Designing a minibinder against a DUF3304 domain-containing protein

The target is a DUF3304 domain-containing protein from Betaproteobacteria, and the sequence here may be just one domain of it. The site is made of loops that mix aromatic, small and positively charged side chains.

Target sequence: MKWIIYLGAALLLSGCAFKARQVEEAGPGPTSIAQVGIVNHTGKYIYSASVDGAGGANMARWGAGGPEVCCASIPRAWYPGMMVLVRWDMPDGLKHTIKEKMVEVEKYDETGSIYIHFFPNDEVRVVVSIYPGYSTAHPIRHYGKPKDPNS

Starting minibinder, 75 residues: MSRVYFSVYVYDRRGRVDRFDFSMDSDDDYLRDHPREYARRKGREQYEAQGDHLYPGERLEVKMRFRGRDYDVRD

The two are predicted to dock like this:
């Protein structure tokens, strides 16, 4: 009878070794709600743009906006390799062409709104900021519409 | 007071080169009496107020939605 009790106790102790390695999971952690803003550094207007399906607002050529459309979800803490899907439509006249790109979100120290920045040649940058896209405190400077269309 | 919706378009010889939308609340009698002229004025006013300008050969078109009706005004 004493031998059966000791065998049961040994089986229970052997199960604990695997749980110690499950505690630290690499992931985004808790999230925050972010409005979506657009900054257009191109001479082509944006009919619609979204990040991970959030957004759909338009933006004039060379225009910069504030946080206008709810809502994306972003981690409260940035992590390396944080990617989002940007989808946009910059028409040529009346011809619409939908484009999309996986873009790494640039490092942020605090939560805020998520801003999609469009540059010539389909370059796309994504930042998080408490400052609107037209603010001088925004992480990426916006210079506005050129006086000369060829400059 | 009613919510009024605008789309402002810019065209050149090749077609549409710019667009933006805005909205506002209005109960202005001029809107009811002269909706097309109201649309023209408000669209141009907003375009200029945001610091925008036309390049040579460009023109505005304004579309306004008011009480379920659409008004399209071209230069």
């Amino acid at each position: 009878m004493k031998w059966i009790i000791y065998l049961g106790a040994a089986l229970l102790l052997s199960g604990c070794a695997f749980k110690a390695r499950q505690v630290e999971e690499a992931g985004p952690g808790p999230t925050s709600i972010a409005q979506v803003g657009i900054v257009n550094h191109t001479g082509k207007y944006i009919y619609s743009a979204s990040v991970d399906g959030a957004g759909g607002a338009n933006m004039a050529r060379w225009g910069a906006g504030g946080p206008e459309v709810c809502c994306a979800s972003i981690p409260r803490a940035w992590y390396p390799g944080m990617m989002v899907l940007v989808r946009w439509d910059m028409p040529d006249g009346l011809k619409h062409t939908i484009k999309e790109k996986m873009v790494e979100v640039e490092k942020y120290d605090e939560t805020g709104s998520i801003y999609i920045h469009f540059f010539p040649n389909d370059e796309v940058r994504v930042v998080v900021s408490i400052y609107p896209g037209y603010s001088t405190a925004h992480p990426i400077r916006h210079y506005g519409k050129p006086k000369d269309p060829n400059s | 007071m009613s919510r009024v919706y605008f789309s402002v378009y810019v065209y050149d010889r090749r077609g549409r080169v710019d667009r933006f939308d805005f909205s506002m609340d209005s109960d202005d009698d001029y809107l009811r009496d002269h909706p097309r002229e109201y649309a023209r004025r408000k669209g141009r006013e907003q375009y200029e107020a945001q610091g925008d300008h036309l390049y040579p050969g460009e023109r505005l078109e304004v579309k306004m939605r008011f009480r379920g009706r659409d008004y399209d005004v071209r230069d």

The binder's second strand lies against target Y45, Y47, N58, A60, R61 and L94, while its loop around positions 52 to 58 meets target R61, W62 and the stretch from K145 to P149. Nothing here is measured; every structure and outcome is a prediction. Each round makes one or more swaps in the template, meaning the best binder so far.

1. M24→R replaces a second-strand methionine that has no lasting contact with the target. The variant is predicted to be a stronger binder than the start and becomes the template. The arginine finds no steady partner either, so the contacts don't explain the gain.

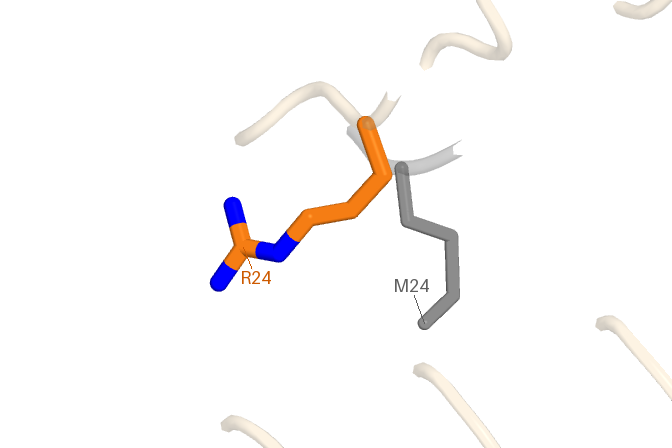
M24→R, old side chain in gray and new in orange, with no target residue (blue in the close-ups) near enough to draw. Here and below, any dashes link polar atoms that lie close in one sampled model; the description keeps to bonds found in a majority of the models.

2. Y55→W enlarges a loop tyrosine that rests against target W62, K145, P146, D148 and P149 and hydrogen bonds to the P146 backbone. For predicted binding the swap is harmful, and it is dropped. Tryptophan keeps those contacts and adds a hydrogen bond to the target K147 backbone, while binder E58 gains a salt bridge to target K145. None of that accounts for the loss.

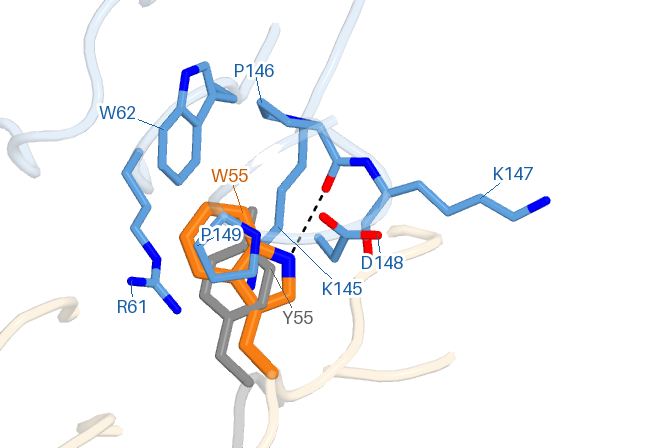
Y55→W among target R61, W62 and K145 through P149.

3. F20→Q puts a polar amide in place of a strand phenylalanine that sits on target A60. This yields a binder expected to grip far less firmly than the template, so F20 stays. Glutamine only grazes target N58 and A60, suggesting that this spot needs a substantial nonpolar surface.

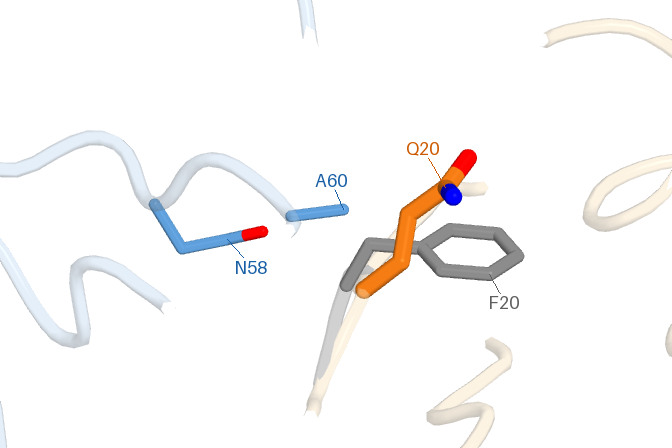
F20→Q beside target N58 and A60.

4. D18→K + Y55→F alters both strand and loop. Binder D18 touches target A60 and R61, forming a salt bridge with R61 and a hydrogen bond to its backbone, and Y55 bonds to the target P146 backbone. With this pair, modelled binding appears greatly diminished, and neither swap is kept. No reliable bound arrangement emerges. Lysine could repel R61 and phenylalanine lacks the hydrogen-bonding hydroxyl, but the effects can't be separated.

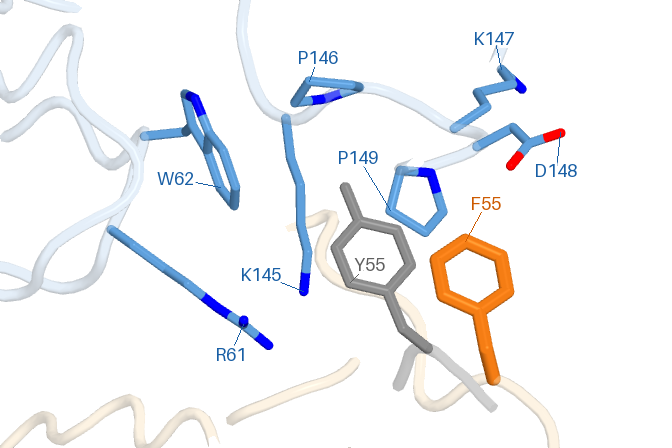
Y55→F laid onto the template's pose, with target R61, W62 and K145 through P149.

5. R16→F + D52→W trades two charges for rings. Strand residue R16 leans on target Y45 and L94, and loop residue D52 forms a salt bridge with target K145. The variant is a much weaker predicted binder, so the template stands. Its placement on the target is uncertain, and either ring, or both, could be responsible.

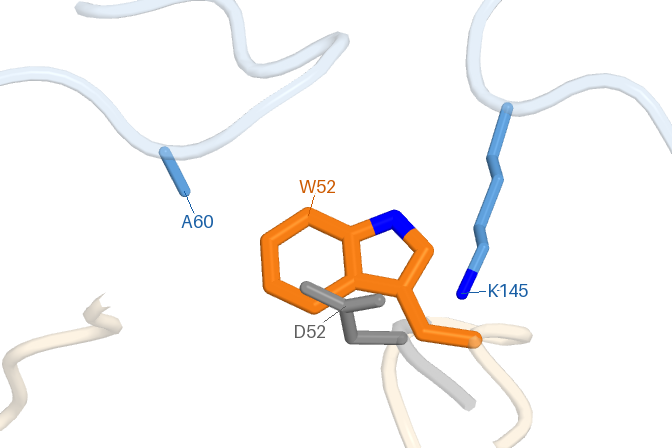
D52→W near target A60 and K145.

6. D18→E + D52→S lengthens the acid paired with target R61 and removes the one paired with target K145. The combination is computed to hurt binding and is discarded. E18 retains the aspartate's contacts and reaches target Y45, while S52 hydrogen bonds to K145. Binder F20 and Q50 pick up target N58, and D21 picks up target Y47, but binder R16 leaves Y45. The cost can't be assigned from this round alone.

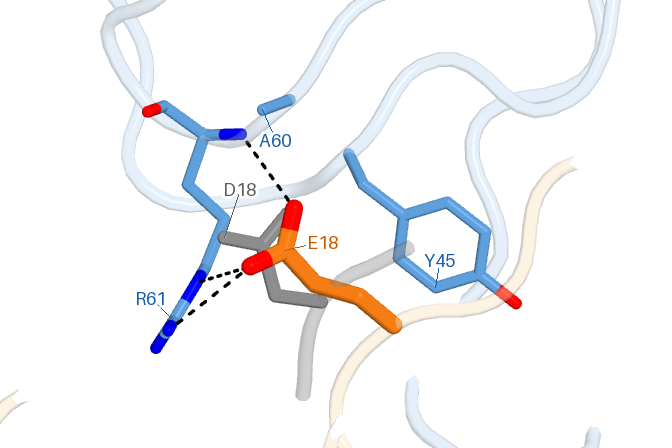
D18→E with target Y45, A60 and R61.

7. V10→F enlarges a first-strand valine that just brushes target R61. The resulting binder is predicted to hold the target much less firmly, and valine stays. There is no trustworthy pose to inspect, but a ring may crowd the binder's own fold or the space around R61.

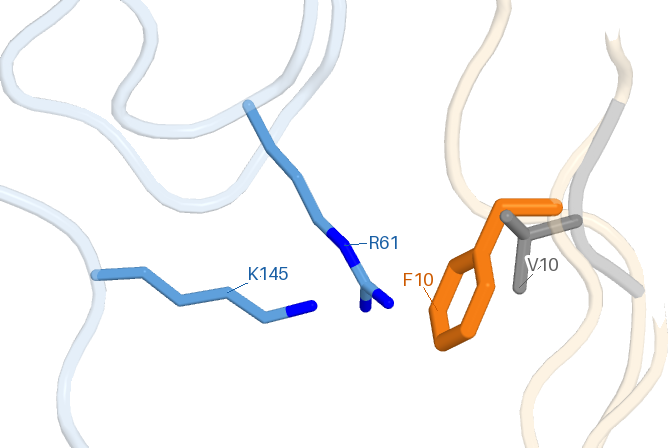
V10→F laid onto the template's pose, near target R61 and K145.

8. E58→K reverses the charge of a loop glutamate that forms a salt bridge with target R61. With lysine there, predicted binding appears sharply reduced, so E58 is retained. The complex has no well-defined arrangement, plausibly because an attraction to R61 has become a repulsion.

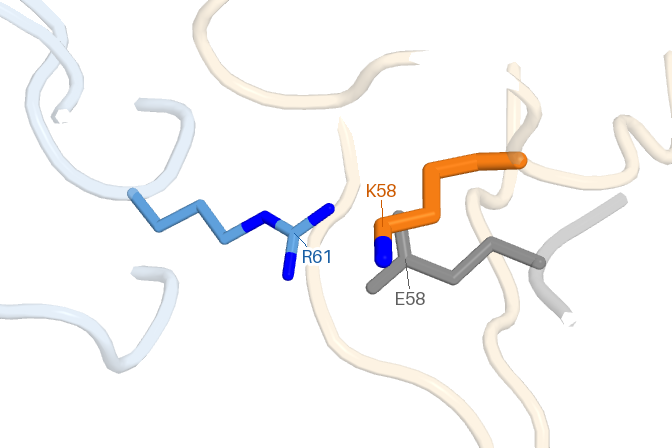
E58→K laid onto the template's pose, beside target R61.

9. R16→L shortens the arginine lying across target Y45 and L94. This variant is a weaker binder in the prediction and is set aside. Leucine still meets Y45 but misses L94, so arginine's reach may be useful in this pose.

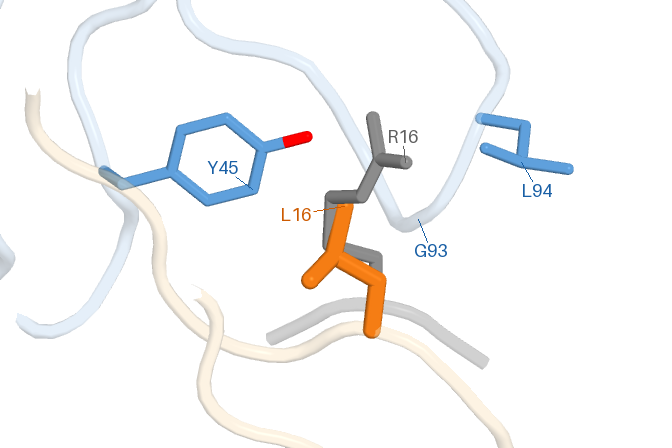
R16→L with target Y45, G93 and L94.

10. H53→Q replaces a loop histidine that lies against target K145, binds it through a main-chain hydrogen bond, and also bonds to the target P146 backbone. The swap is very harmful to modelled binding and isn't kept. Only the main-chain bond to K145 survives, which suggests that the ring supplies contacts a flexible amide can't.

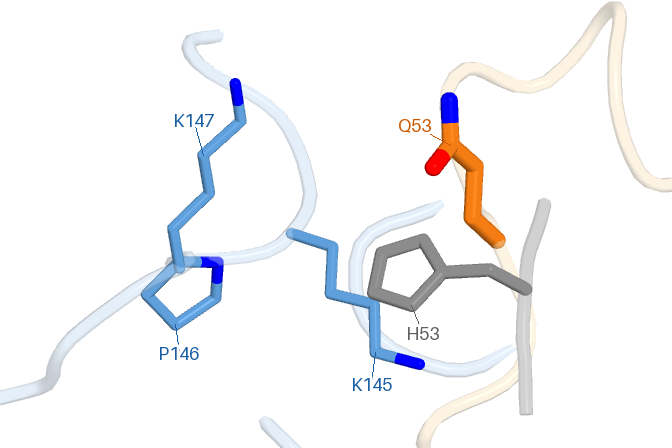
H53→Q beside target K145, P146 and K147.

11. R19→I puts a branched hydrophobe where a strand arginine rests on target Y45 and Y47. It yields a looser predicted grip, leaving the template unchanged. Isoleucine touches target Y45 and N58, while binder F20 loses target A60 and D21 loses its main-chain bond to N58. The disturbance seems to spread along the strand.

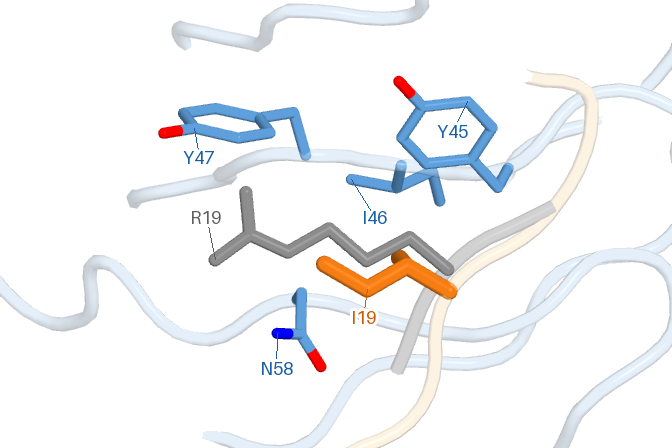
R19→I among target Y45, I46, Y47 and N58.

12. D18→G removes the side chain that engages target A60 and R61. Computed binding appears greatly diminished, and the swap is dropped. The binder can't be placed with confidence. Losing the salt bridge is a likely cause, and glycine may also loosen the strand.

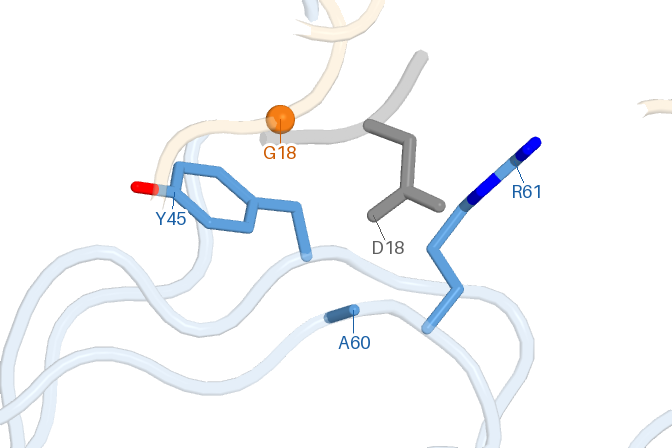
D18→G near target Y45, A60 and R61.

13. V10→Y puts a hydroxyl-bearing ring at the valine on the fringe of target R61. The variant is expected to be a far weaker binder, so V10 remains. As with phenylalanine, no dependable pose results, pointing to bulk as the shared problem.

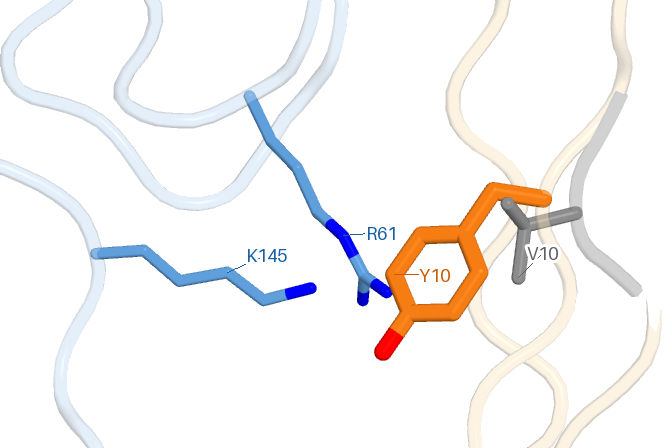
V10→Y laid onto the template's pose, with target R61 and K145.

14. D18→E, now alone, adds a methylene to the acid that holds target R61. For predicted binding this is very damaging, and aspartate stays. The pose is unresolved even though the charge is preserved, so geometry probably matters too. The milder loss in round 6 implies that D52→S helps the binder accommodate the longer acid.

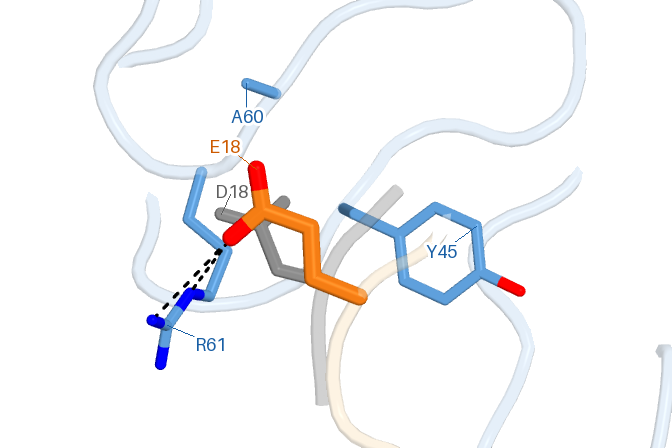
D18→E beside target Y45, A60 and R61.

15. D18→M offers target A60 and R61 a flexible, neutral side chain in place of the aspartate. The modelled grip is far weaker than the template's, and the swap is discarded. Again there is no settled pose. Nonpolar contact apparently can't stand in for the salt bridge and hydrogen bond.

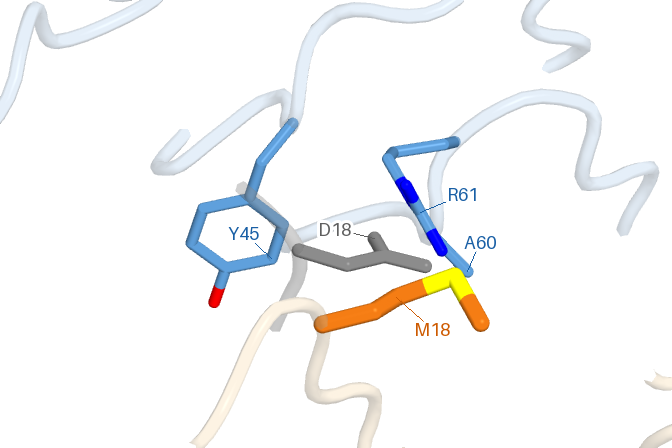
D18→M with target Y45, A60 and R61.

16. H53→W + Y55→W enlarges both loop rings that lie along target K145 and P146. With the pair present, predicted binding appears enhanced, and both swaps enter the template. W53 keeps the main-chain bond to K145 and lies against target K145 and K147, though histidine's bond to P146 is absent. W55 makes the same contacts as in round 2. Since Y55→W alone is unfavorable, the gain seems to need W53, either by itself or in cooperation with W55.

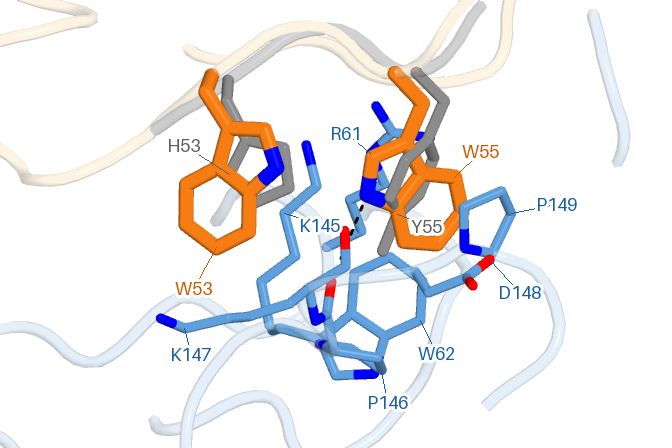
H53→W + Y55→W among target R61, W62 and K145 through P149.

17. E58→D shortens the loop acid paired with target R61. Relative to the new template, this is a much weaker predicted binder, so glutamate stays. No convincing pose is found, perhaps because the shorter side chain can't bring its charge close enough to R61.

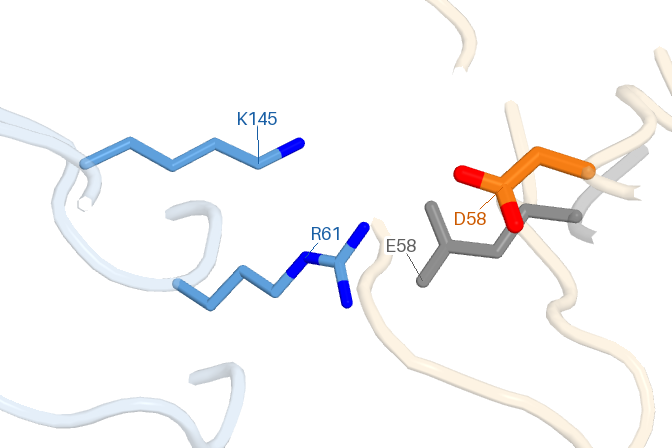
E58→D laid onto the template's pose, near target R61 and K145.

18. D52→L replaces the aspartate bridging to target K145 with a hydrophobe of similar shape. The swap benefits computed binding and is carried forward. Leucine settles against target W62 and G63, and the pose shifts. Binder V17 now meets target R61, F20 meets target M59, and R19 forms a backbone-to-backbone hydrogen bond with target A60. Meanwhile binder R16 leaves target Y45 and L94, and R19 leaves target Y47. The new seating presumably outweighs these losses and that of the salt bridge.

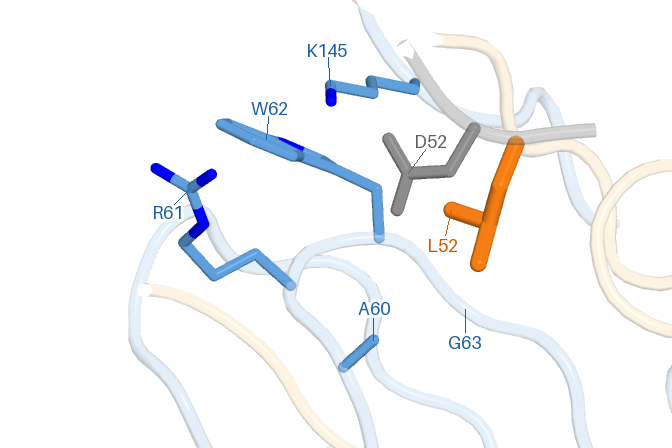
D52→L with target A60, R61, W62, G63 and K145.

19. F20→Q returns in the shifted pose, where the phenylalanine rests on target M59. It yields a binder predicted to grip far less firmly and isn't kept. Glutamine merely skims target N58. Binder V17, R19 and F22 lose their contacts with target R61, A60 and E68, respectively. Binder R16 and R19 regain the target tyrosines, and the binder's own Y47 hydrogen bonds to target R61, but this seems poor compensation for the ring's packing.

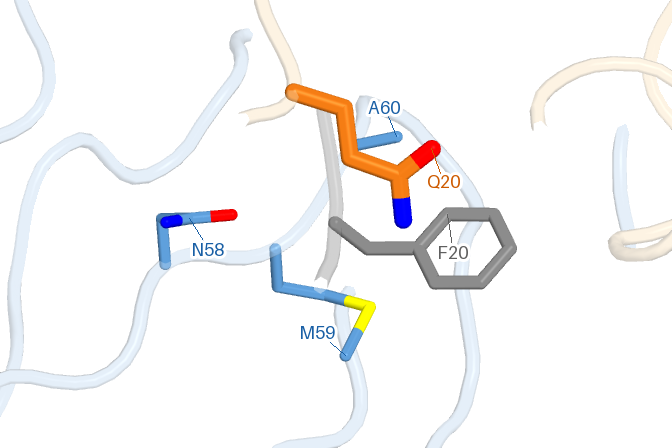
F20→Q beside target N58, M59 and A60.

The best design overall comes from round 18 and carries M24→R + D52→L + H53→W + Y55→W. It is predicted to bind far better than the start, with a confidently modelled interface.

Final sequence: MSRVYFSVYVYDRRGRVDRFDFSRDSDDDYLRDHPREYARRKGREQYEAQGLWLWPGERLEVKMRFRGRDYDVRD

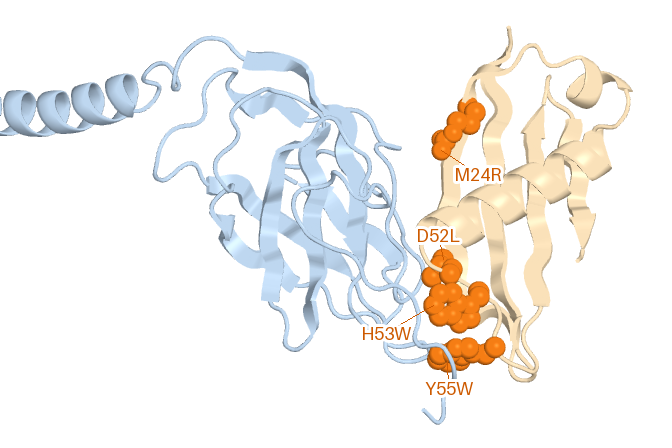
The final complex, target in pale blue and binder in pale orange, with side chains that differ from the start as orange spheres.

The predictions favor a binder that holds target R61 between two acids of particular lengths, aspartate at 18 and glutamate at 58. Along the strand they favor a long arginine at 19 against target Y45 and a nonpolar ring at 20 against target M59. Binder D21 hydrogen bonds to target N58, and F22, S23 and R24 gather at target E68, where R24 makes a salt bridge not seen when it first enters the design.

In the loop, the preference is for leucine at 52 against target W62 and G63, and for tryptophans together at 53 and 55 along the target's K145 to P149 stretch. Target K145 still has an acidic partner in binder E58, and binder Q50 and G51 add backbone hydrogen bonds to target A64 and K145, respectively.

The predictions argue against replacing D18 or E58, even with the other acid, and against aromatic bulk at 10, glutamine at 20 or 53, and tryptophan at 55 without its partner at 53. Leucine at 16 and isoleucine at 19 are also unfavorable, though both are tested only before the pose shifts.